Student: The target is the type II toxin-antitoxin system mRNA interferase toxin, RelE/StbE family, from Nephila pilipes.

Target sequence: MVLALHFATKRVRQSLHDFPVRIQRKFEDSLSLLRIDPFAGKRLTGKLAGYWSMRVTHSCRILYTFDSETLCVHRMAYHKRAYQ

Starting antibody Fv, heavy (HC) and light (LC) chains each numbered sequentially: VH: EVQLQESGPSLVKPSQTLSLTCSVTGDSIANDYWSWIRKFPGNKLEYMGYILPTGSTSYHPSLKSRISITRDTSKNQHYLQLSSVTTEDTATYYCANLSLIYWGEGTLVTVSA VL: DIVLTQSPATLSVTPGDSVSLSCRASQSVDKSLHWYQQKSHESPRLLIKYASTRLSGIPSRFSGSGSGTDFTLSINSVETEDFGMYFCQQYSGGLFTFGGGTKLEIK

Modelled complex:
């Protein structure tokens, strides 16, 4: 009962390596938990309706979608502009 | 099929450390997520914490100063340690996978002088 | 912290009755709400995942509904093997939380 993990593009998958190793581990931990319960994130609205967001750290987010079989990662990113 | 079995002492004195082992058969724990849960007298369940494949842990806030969950993938085992126990820690202790589909049989631990 | 409140604490019924068990979350959990059964001397068993998805092998008399804060587990025509404890559970913020449970007992 664990969702298959997919990345929307090769660039999204590779973007994990843009982060420090400690942060990469936090993304990996968050993805492990989302594969078990994708409803644990925050459902988005407006132009991003249908997408979900998971806070990885206070400054890092996962943007994702899912169905009954798969979890699809669309973005892993800092939100540091919003905190500056 | 995955099977989990708890083991450890059934009686622990106040102020001591409660130590339990979960042995897993039918699959390797290297790729798995492991949880500890306890059921108090009165049928209340408390999720104690988990360990992820990365080694990262998360613990119930009320236990965070006293709890440690560790693993040994070569023995296909994971462990619970709960320090400074009191009679309020008397419960049936279960190990389970993170999704809570596979559970051990549970082991009653009594904390008594 | 999210608190799950289950009601009633005890349901006394006769086999063949249909019942509903309530679970309320202190804040929205969307569909991150799961139902477990624990019979005497057994380990908990997952019945319903994501508020309404029944696991394979679970009898069709069990169904779940709800989203957000109010959730219901329904048992249509209770059988003798159904007596025991029922728990709801959710995940948020790195913590799995159980409700206080409902005891389903024979009248």
């Amino acid at each position: 009962m664990v969702l298959a993990l997919h990345f929307a593009t090769k660039r999204v998958r590779q973007s994990l390596h843009d982060f420090p190793v400690r942060i990469q581990r936090k993304f990996e931990d968050s993805l492990s938990l989302l594969r078990i319960d994708p409803f644990a994130g925050k459902r988005l609205t407006g132009k991003l309706a249908g997408y979900w967001s998971m806070r990885v750290t206070h400054s890092c987010r996962i943007l994702y979608t899912f169905d009954s079989e798969t979890l699809c990662v669309h973005r892993m990113a800092y939100h540091k502009r919003a905190y500056q | 099929e995955v099977q989990l079995q708890e083991s450890g002492p059934s009686l622990v004195k106040p102020s001591q450390t409660l130590s339990l082992t979960c042995s897993v058969t039918g699959d390797s724990i290297a790729n798995d997520y492991w949880s500890w849960i306890r059921k108090f007298p009165g049928n209340k369940l408390e999720y104690m914490g988990y360990i992820l494949p990365t080694g990262s842990t998360s613990y119930h806030p009320s236990l965070k100063s006293r709890i440690s969950i560790t693993r040994d993938t070569s023995k296909n085992q994971h462990y619970l340690q709960l320090s400074s126990v009191t009679t309020e820690d008397t419960a049936t202790y279960y190990c389970a996978n993170l999704s809570l589909i596979y559970w051990g049989e549970g082991t009653l631990v009594t904390v008594s002088a | 912290d999210i608190v799950l409140t289950q009601s009633p604490a005890t349901l006394s019924v006769t086999p063949g009755d249909s019942v509903s068990l309530s679970c309320r979350a202190s804040q929205s959990v969307d569909k991150s709400l799961h139902w477990y059964q624990q019979k005497s001397h057994e380990s908990p068993r997952l019945l319903i995942k994501y508020a309404s998805t029944r696991l394979s092998g679970i009898p069709s008399r069990f169904s779940g509904s709800g989203s957000g804060t109010d959730f219901t587990l329904s048992i249509n025509s209770v059988e003798t093997e159904d007596f025991g404890m029922y728990f709801c559970q959710q995940y948020s913020g790195g913590l799995f939380t159980f409700g206080g449970g409902t005891k389903l007992e024979i009248k």

Every structure and outcome here is a model's prediction, not a laboratory measurement.

The first trial combines HC Y50W and HC L52F. Tyr50 rests against the target's Leu33, and Leu52 against its Asp29. What is the binding consequence?

Tutor: Greatly reduced binding is predicted, so the starting design remains the parent. The variant cannot be placed reliably on the target. Larger rings may crowd this helix, though either replacement could be responsible.

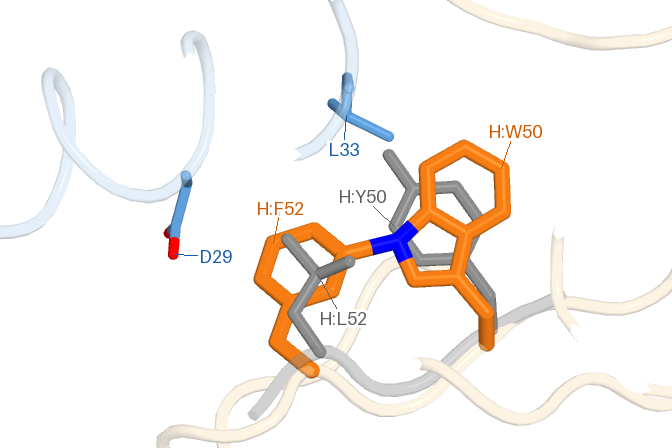
HC Y50W and L52F overlaid on the parent's pose near target Asp29 and Leu33, with old side chains gray, new ones orange and target residues blue. Only one of the repeated predictions is pictured each time, with dashes for its possible hydrogen bonds; a bond that most other predictions lack is treated as absent in the text.

Student: LC His34 hydrogen-bonds to the target's Asp37, while LC Ser92 has no steady contact. Do H34Y and S92K give a stronger or weaker binder?

Tutor: Stronger, as modelled, and this becomes the parent. Tyr34 keeps the hydrogen bond and also leans against Asp37, as does LC Tyr91. Lys92 bonds to the target's backbone at Phe39 and Gly41 and touches Ala40. Longer reach plausibly helps, but the credit cannot be divided.

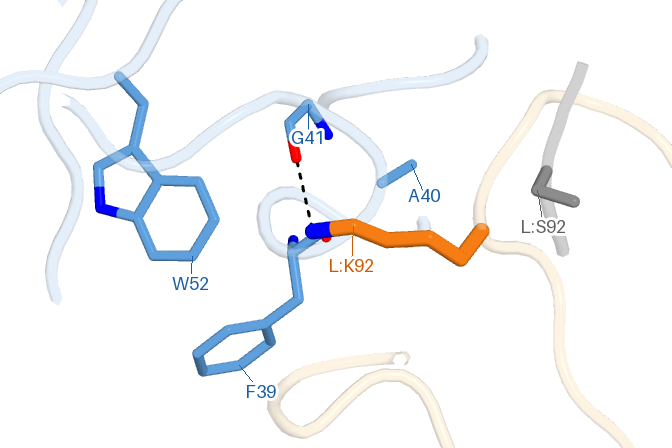
LC S92K with target Phe39, Ala40, Gly41 and Trp52.

Student: HC Ile101 grazes the target's Met1, and LC Lys31 lies against its Phe39. After HC I101L and LC K31W, does the binder attach better?

Tutor: No, it is expected to attach less well. Leu101 has no steady partner, while Trp31 touches the target's Phe39 and Arg43, and LC Lys49 picks up Met1. These contacts do not explain the decline.

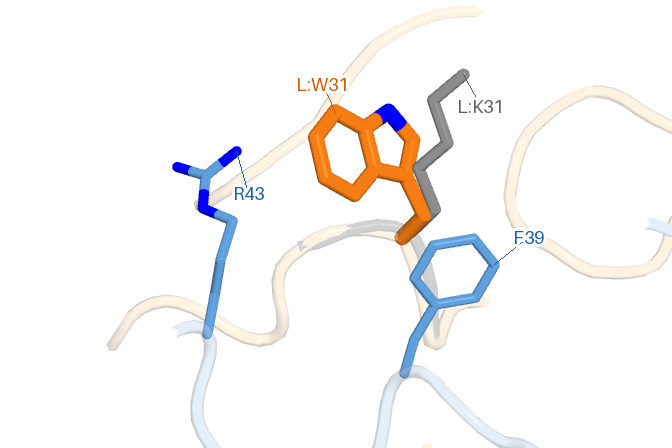
LC K31W with target Phe39 and Arg43.

Student: LC Val29, in CDR-L1, only brushes the target's Phe39. True or false: V29M would boost affinity.

Tutor: True, predicted affinity goes up, and Met29 is carried forward. It still only brushes Phe39, and hydrogen bonds from HC Tyr33 to target Ser32 and HC Ser56 to target Arg25 disappear. Contacts cannot account for the gain; perhaps methionine settles its own loop.

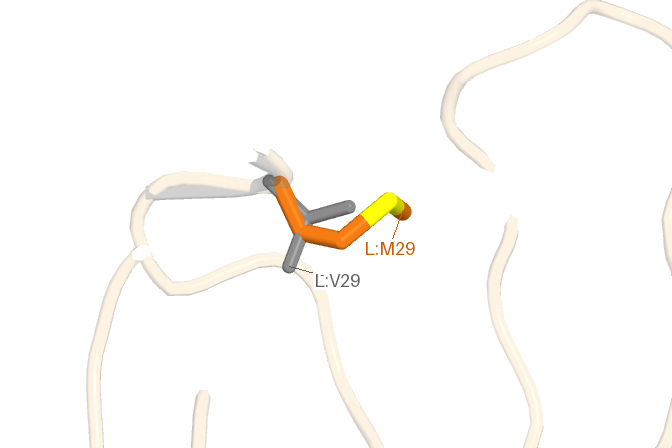
LC V29M, with no target residue close enough to be drawn.

Student: HC Ile101 touches the target's Met1, and LC Lys92 touches its Ala40 and bonds to the Gly41 backbone. Do HC I101G and LC K92S impair binding?

Tutor: Yes, predicted binding is severely impaired. Neither new residue holds a steady contact. Serine is probably too short to reach the target's loop, although glycine may also loosen CDR-H3.

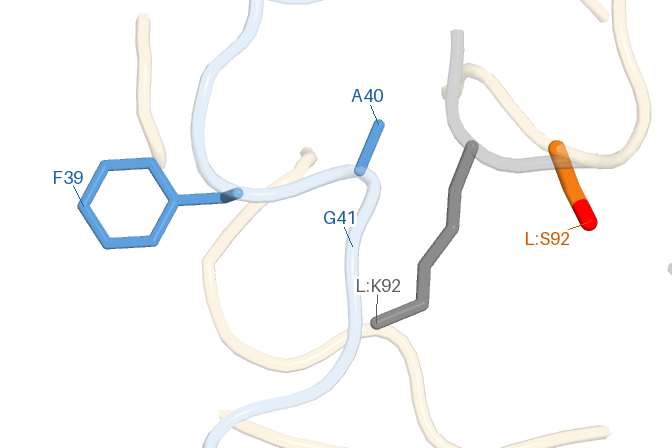
LC K92S with target Phe39, Ala40 and Gly41.

Student: HC Tyr33 skims the target's Arg35. LC Asp30 forms a salt bridge with its Arg43 and touches Trp52. How would a binder carrying HC Y33N and LC D30S fare?

Tutor: Likely worse than the parent. Asn33 finds no steady partner, Ser30 touches the target's Phe39 instead, and LC Lys92 loses its bond to Gly41. Losing the charge pair is a plausible cause, though it is not isolated.

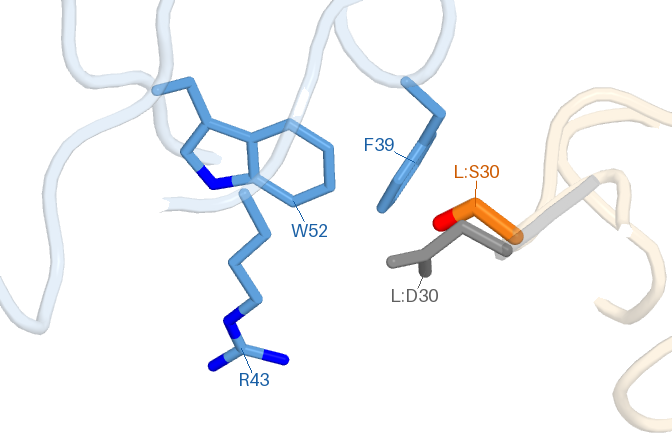
LC D30S with target Phe39, Arg43 and Trp52.

Student: HC Tyr33 again skims the target's Arg35, and HC Leu98 sits against its Ile36. What do Y33P and L98M do to binding?

Tutor: Predicted binding is essentially unaltered, so the parent stays. Pro33 has no steady contact, while Met98 spans the target's Leu33 and Ile36. LC Phe96 gains contact with Leu33, and LC Asp30 with Phe39. Methionine seems an acceptable match for this hydrophobic patch.

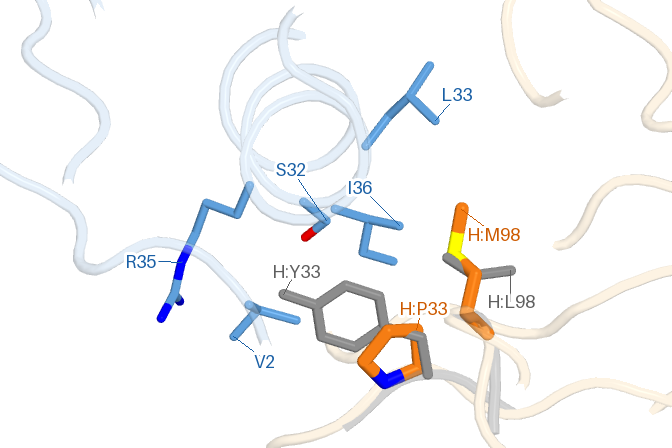
HC Y33P and L98M with target Ser32, Leu33, Arg35 and Ile36.

Student: HC Tyr50 lightly touches the target's Leu33. LC Ser32 hydrogen-bonds to its Asp37 and meets Phe39. Is the HC Y50F, LC S32N variant stronger or weaker?

Tutor: Much weaker in the prediction, with no dependable binding arrangement. Asparagine may be too large for the serine's place, but the missing tyrosine hydroxyl could matter too.

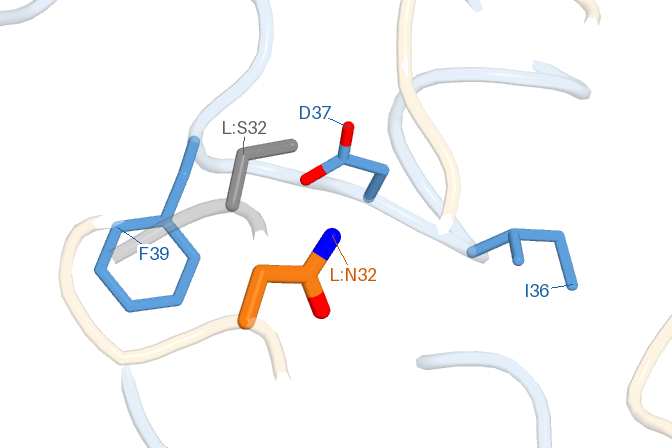
LC S32N with target Ile36, Asp37 and Phe39.

Student: HC Ser56 hydrogen-bonds to the target's Asp29, and LC Tyr34 to its Asp37. Does the binder attach better after HC S56I and LC Y34F?

Tutor: No, it is predicted to attach far less well. Ile56 only grazes Asp29, and Phe34 touches Asp37 without bonding. HC Tyr33 regains its bond to target Ser32 and LC Tyr50 adds contact with Ile36 and Asp37, but these apparently cannot offset depriving the aspartates of hydroxyl partners.

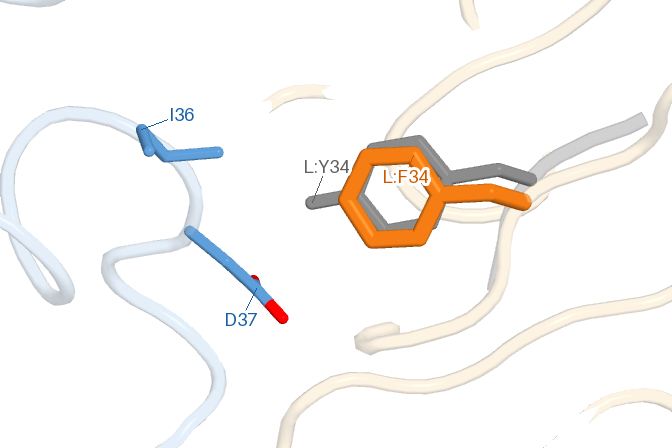
LC Y34F with target Ile36 and Asp37.

Student: True or false: HC S56T, replacing that same partner of the target's Asp29, would raise affinity.

Tutor: False; computed affinity stays about level, and Ser56 remains. Thr56 bonds to the target's Arg25 and Asp29 and nestles against the latter. Keeping the hydroxyl probably preserves what matters.

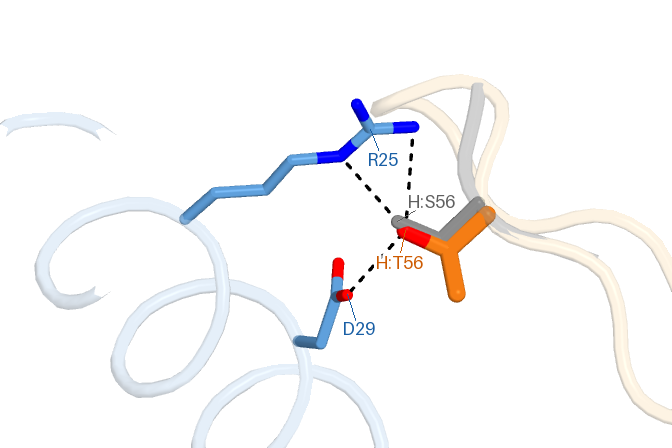
HC S56T with target Arg25 and Asp29.

Student: HC Pro53 makes glancing contact with the target's Ser32. Does P53Q impair binding?

Tutor: No, modelled binding is left intact, with no reason to change the parent. Gln53 has no steady contact, while HC Tyr33 bonds to target Ser32. The position appears peripheral.

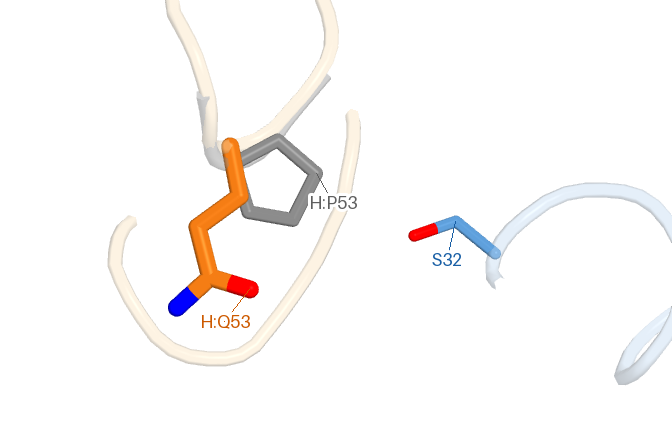
HC P53Q with target Ser32.

Student: HC Pro53 grazes the target's Ser32, and LC Tyr91 lies against its Ile36 and Asp37. How would HC P53D with LC Y91F fare?

Tutor: Likely worse than the parent. Asp53 has no steady partner and Phe91 keeps the tyrosine's contacts. HC Tyr33 bonds to target Ser32, and LC Tyr50 gains contact with Asp37. The contacts offer no explanation, though an added negative charge near an acidic stretch of helix might be unfavorable.

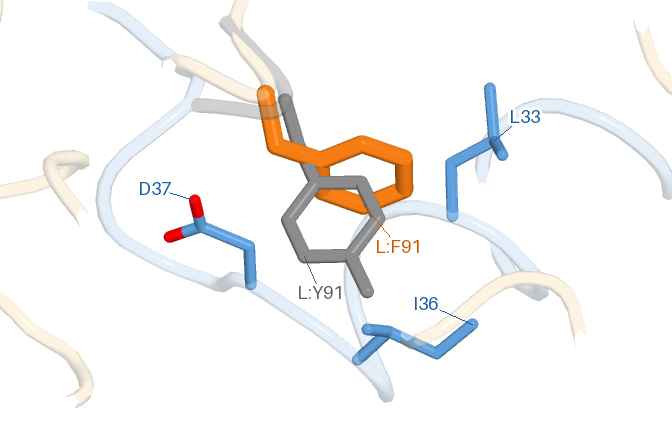
LC Y91F with target Leu33, Ile36 and Asp37.

Student: LC Met29 brushes the target's Phe39, and LC Phe96 its Leu33. What is the consequence of M29I and F96E?

Tutor: Sharply reduced binding is expected, and no reliable pose emerges. Glutamate may be poorly suited beside a hydrophobic leucine, and isoleucine may undo whatever methionine contributed.

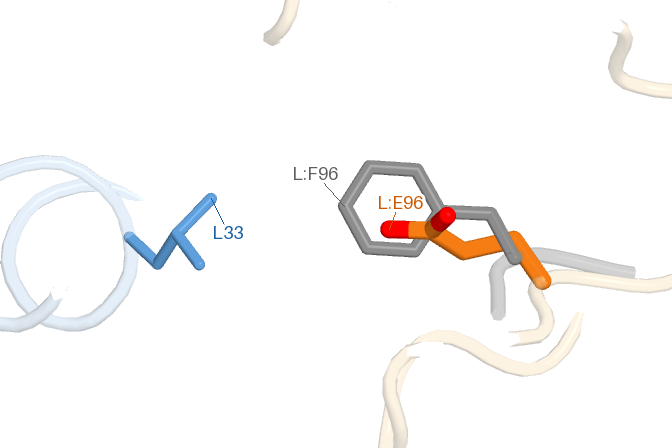
LC F96E overlaid on the parent's pose near target Leu33.

Student: HC Leu52 contacts the target's Asp29, and HC Leu98 its Ile36. Do L52Y and L98K make the binder stronger or weaker?

Tutor: Far weaker, by prediction, and its placement is uncertain. Lysine would bring charge to a patch that accepts leucine or methionine. An aromatic ring at HC 52 also featured in the first trial, so crowding is another candidate.

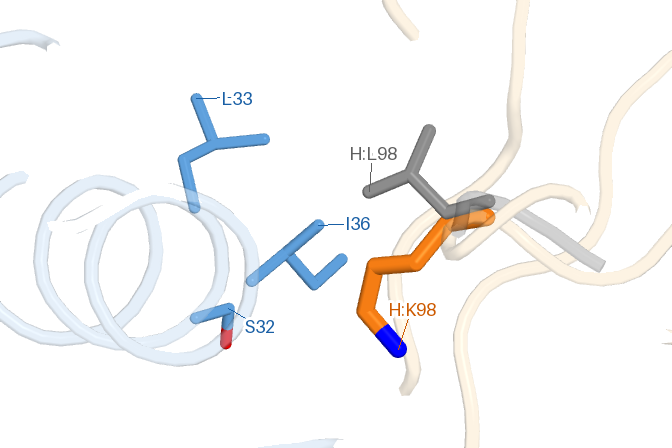
HC L98K overlaid on the parent's pose near target Ser32, Leu33 and Ile36.

Student: HC Thr54 touches the target's Arg25 and bonds to its Asp29, while LC Ser32 bonds to Asp37 beside Phe39. Does the binder attach better with HC T54Y and LC S32N?

Tutor: No, it is modelled as attaching much less well, without a trustworthy pose. Both replacements enlarge small hydrogen-bonding residues. This repeat result casts suspicion on S32N, but it never appears alone.

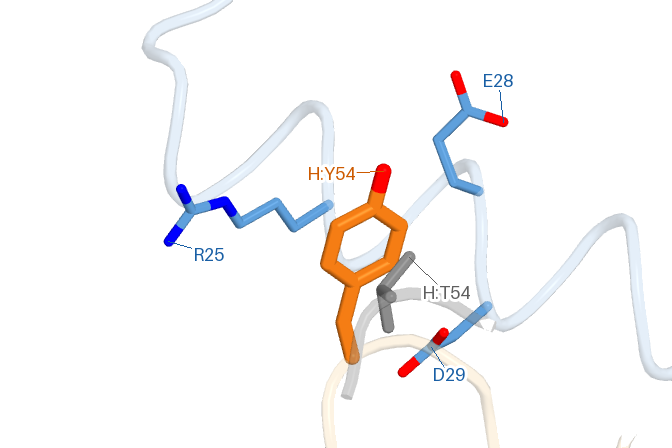
HC T54Y with target Arg25, Glu28 and Asp29.

Student: HC Tyr33 skims the target's Arg35, and LC Tyr91 contacts its Ile36 and Asp37. True or false: HC Y33S with LC Y91K would boost affinity.

Tutor: True, predicted affinity rises, and both join the parent. Ser33 has no steady contact, Lys91 lies against Asp37, and HC Ser56 recovers its bond to target Arg25. Positive charge may suit Asp37, although no salt bridge appears and neither replacement is isolated.

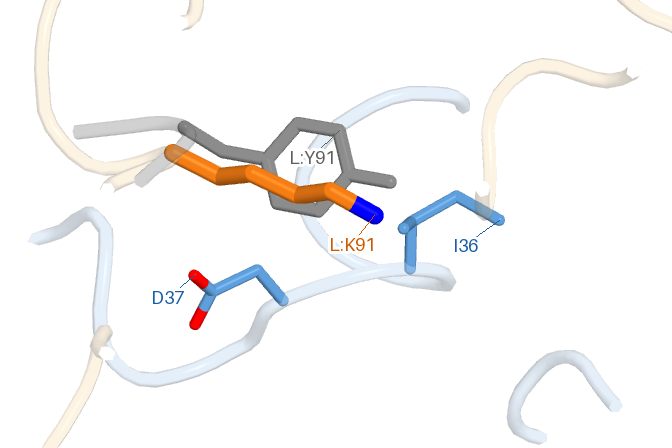
LC Y91K with target Ile36 and Asp37.

Student: HC Ser56 now bonds to the target's Arg25 and Asp29. Does S56P impair binding?

Tutor: Yes, computed binding is badly impaired. Pro56 makes no steady contact, and HC Thr54 loses its backbone bond to Arg25 and its packing against Asp29. Proline lacks a hydroxyl and probably distorts CDR-H2 as well.

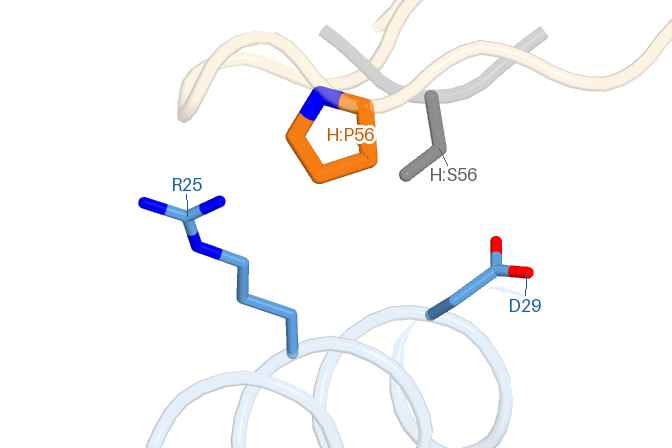
HC S56P with target Arg25 and Asp29.

Student: HC Thr54 bonds to the target's Arg25 and Asp29, and LC Asp30 pairs with its Arg43 beside Trp52. How would HC T54N with LC D30T fare?

Tutor: Likely worse, so the parent stays. Asn54 bonds to the target's Glu28 and Asp29 but leaves Arg25, and HC Leu52 gains contact with target Ser32. Thr30 keeps Trp52 but trades the salt bridge for a bond to the Phe39 backbone, while LC Lys92 shifts its bond from Phe39 to Ala40. The new bonds apparently do not make up for releasing the arginines.

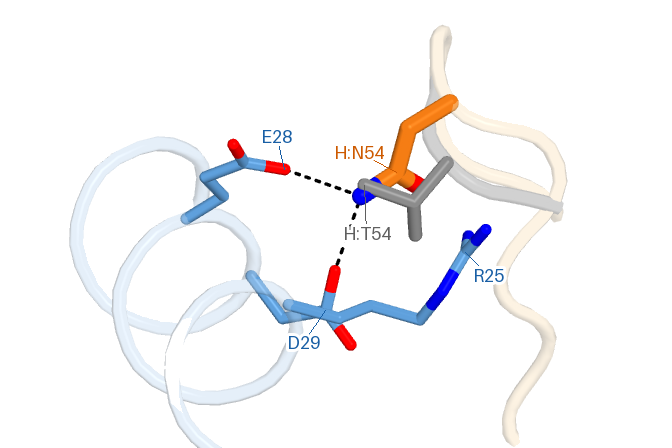
HC T54N with target Arg25, Glu28 and Asp29.

Student: Which design is best overall?

Tutor: The one carrying HC Y33S and LC V29M, H34Y, Y91K and S92K. It is predicted to bind far better than the start, with a confidently modelled interface.

Its sequence: VH: EVQLQESGPSLVKPSQTLSLTCSVTGDSIANDSWSWIRKFPGNKLEYMGYILPTGSTSYHPSLKSRISITRDTSKNQHYLQLSSVTTEDTATYYCANLSLIYWGEGTLVTVSA VL: DIVLTQSPATLSVTPGDSVSLSCRASQSMDKSLYWYQQKSHESPRLLIKYASTRLSGIPSRFSGSGSGTDFTLSINSVETEDFGMYFCQQKKGGLFTFGGGTKLEIK

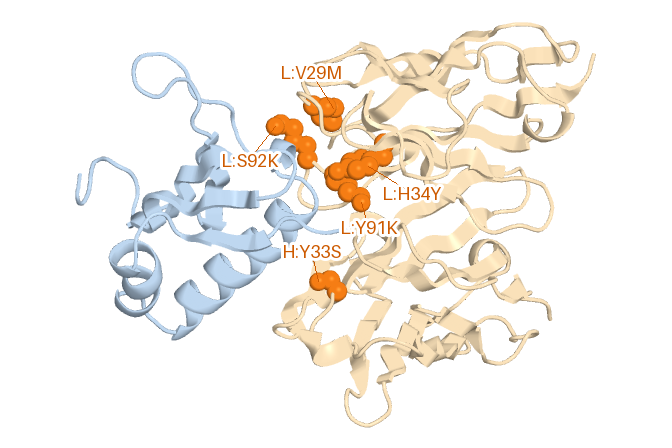
The final complex, with the target pale blue, the binder pale orange and side chains that differ from the start as orange spheres.

Student: What does this target want from a binder?

Tutor: The predictions favor small hydroxyl residues facing the target's Arg25 and Asp29: threonine at HC 54, and serine or threonine at HC 56. Its Leu33 and Ile36 suit uncharged packing partners, with tyrosine at HC 50 and leucine or methionine at HC 98.

Around its Asp37, they favor hydrogen-bond donors at LC Ser32 and Tyr34, with Lys91 alongside and Tyr50 covering the stretch from Ile36 to Phe39. LC Lys92 reaches the target's loop backbone, and LC Asp30 pairs with its Arg43. Methionine is preferred at LC 29, for unclear reasons.

Avoid proline at HC 56. Paired replacements also argue, less conclusively, against larger side chains at HC 52, HC 54 and LC 32, charge at HC 98 or LC 96, and stripping the polar partners from the target's aspartates or Arg43.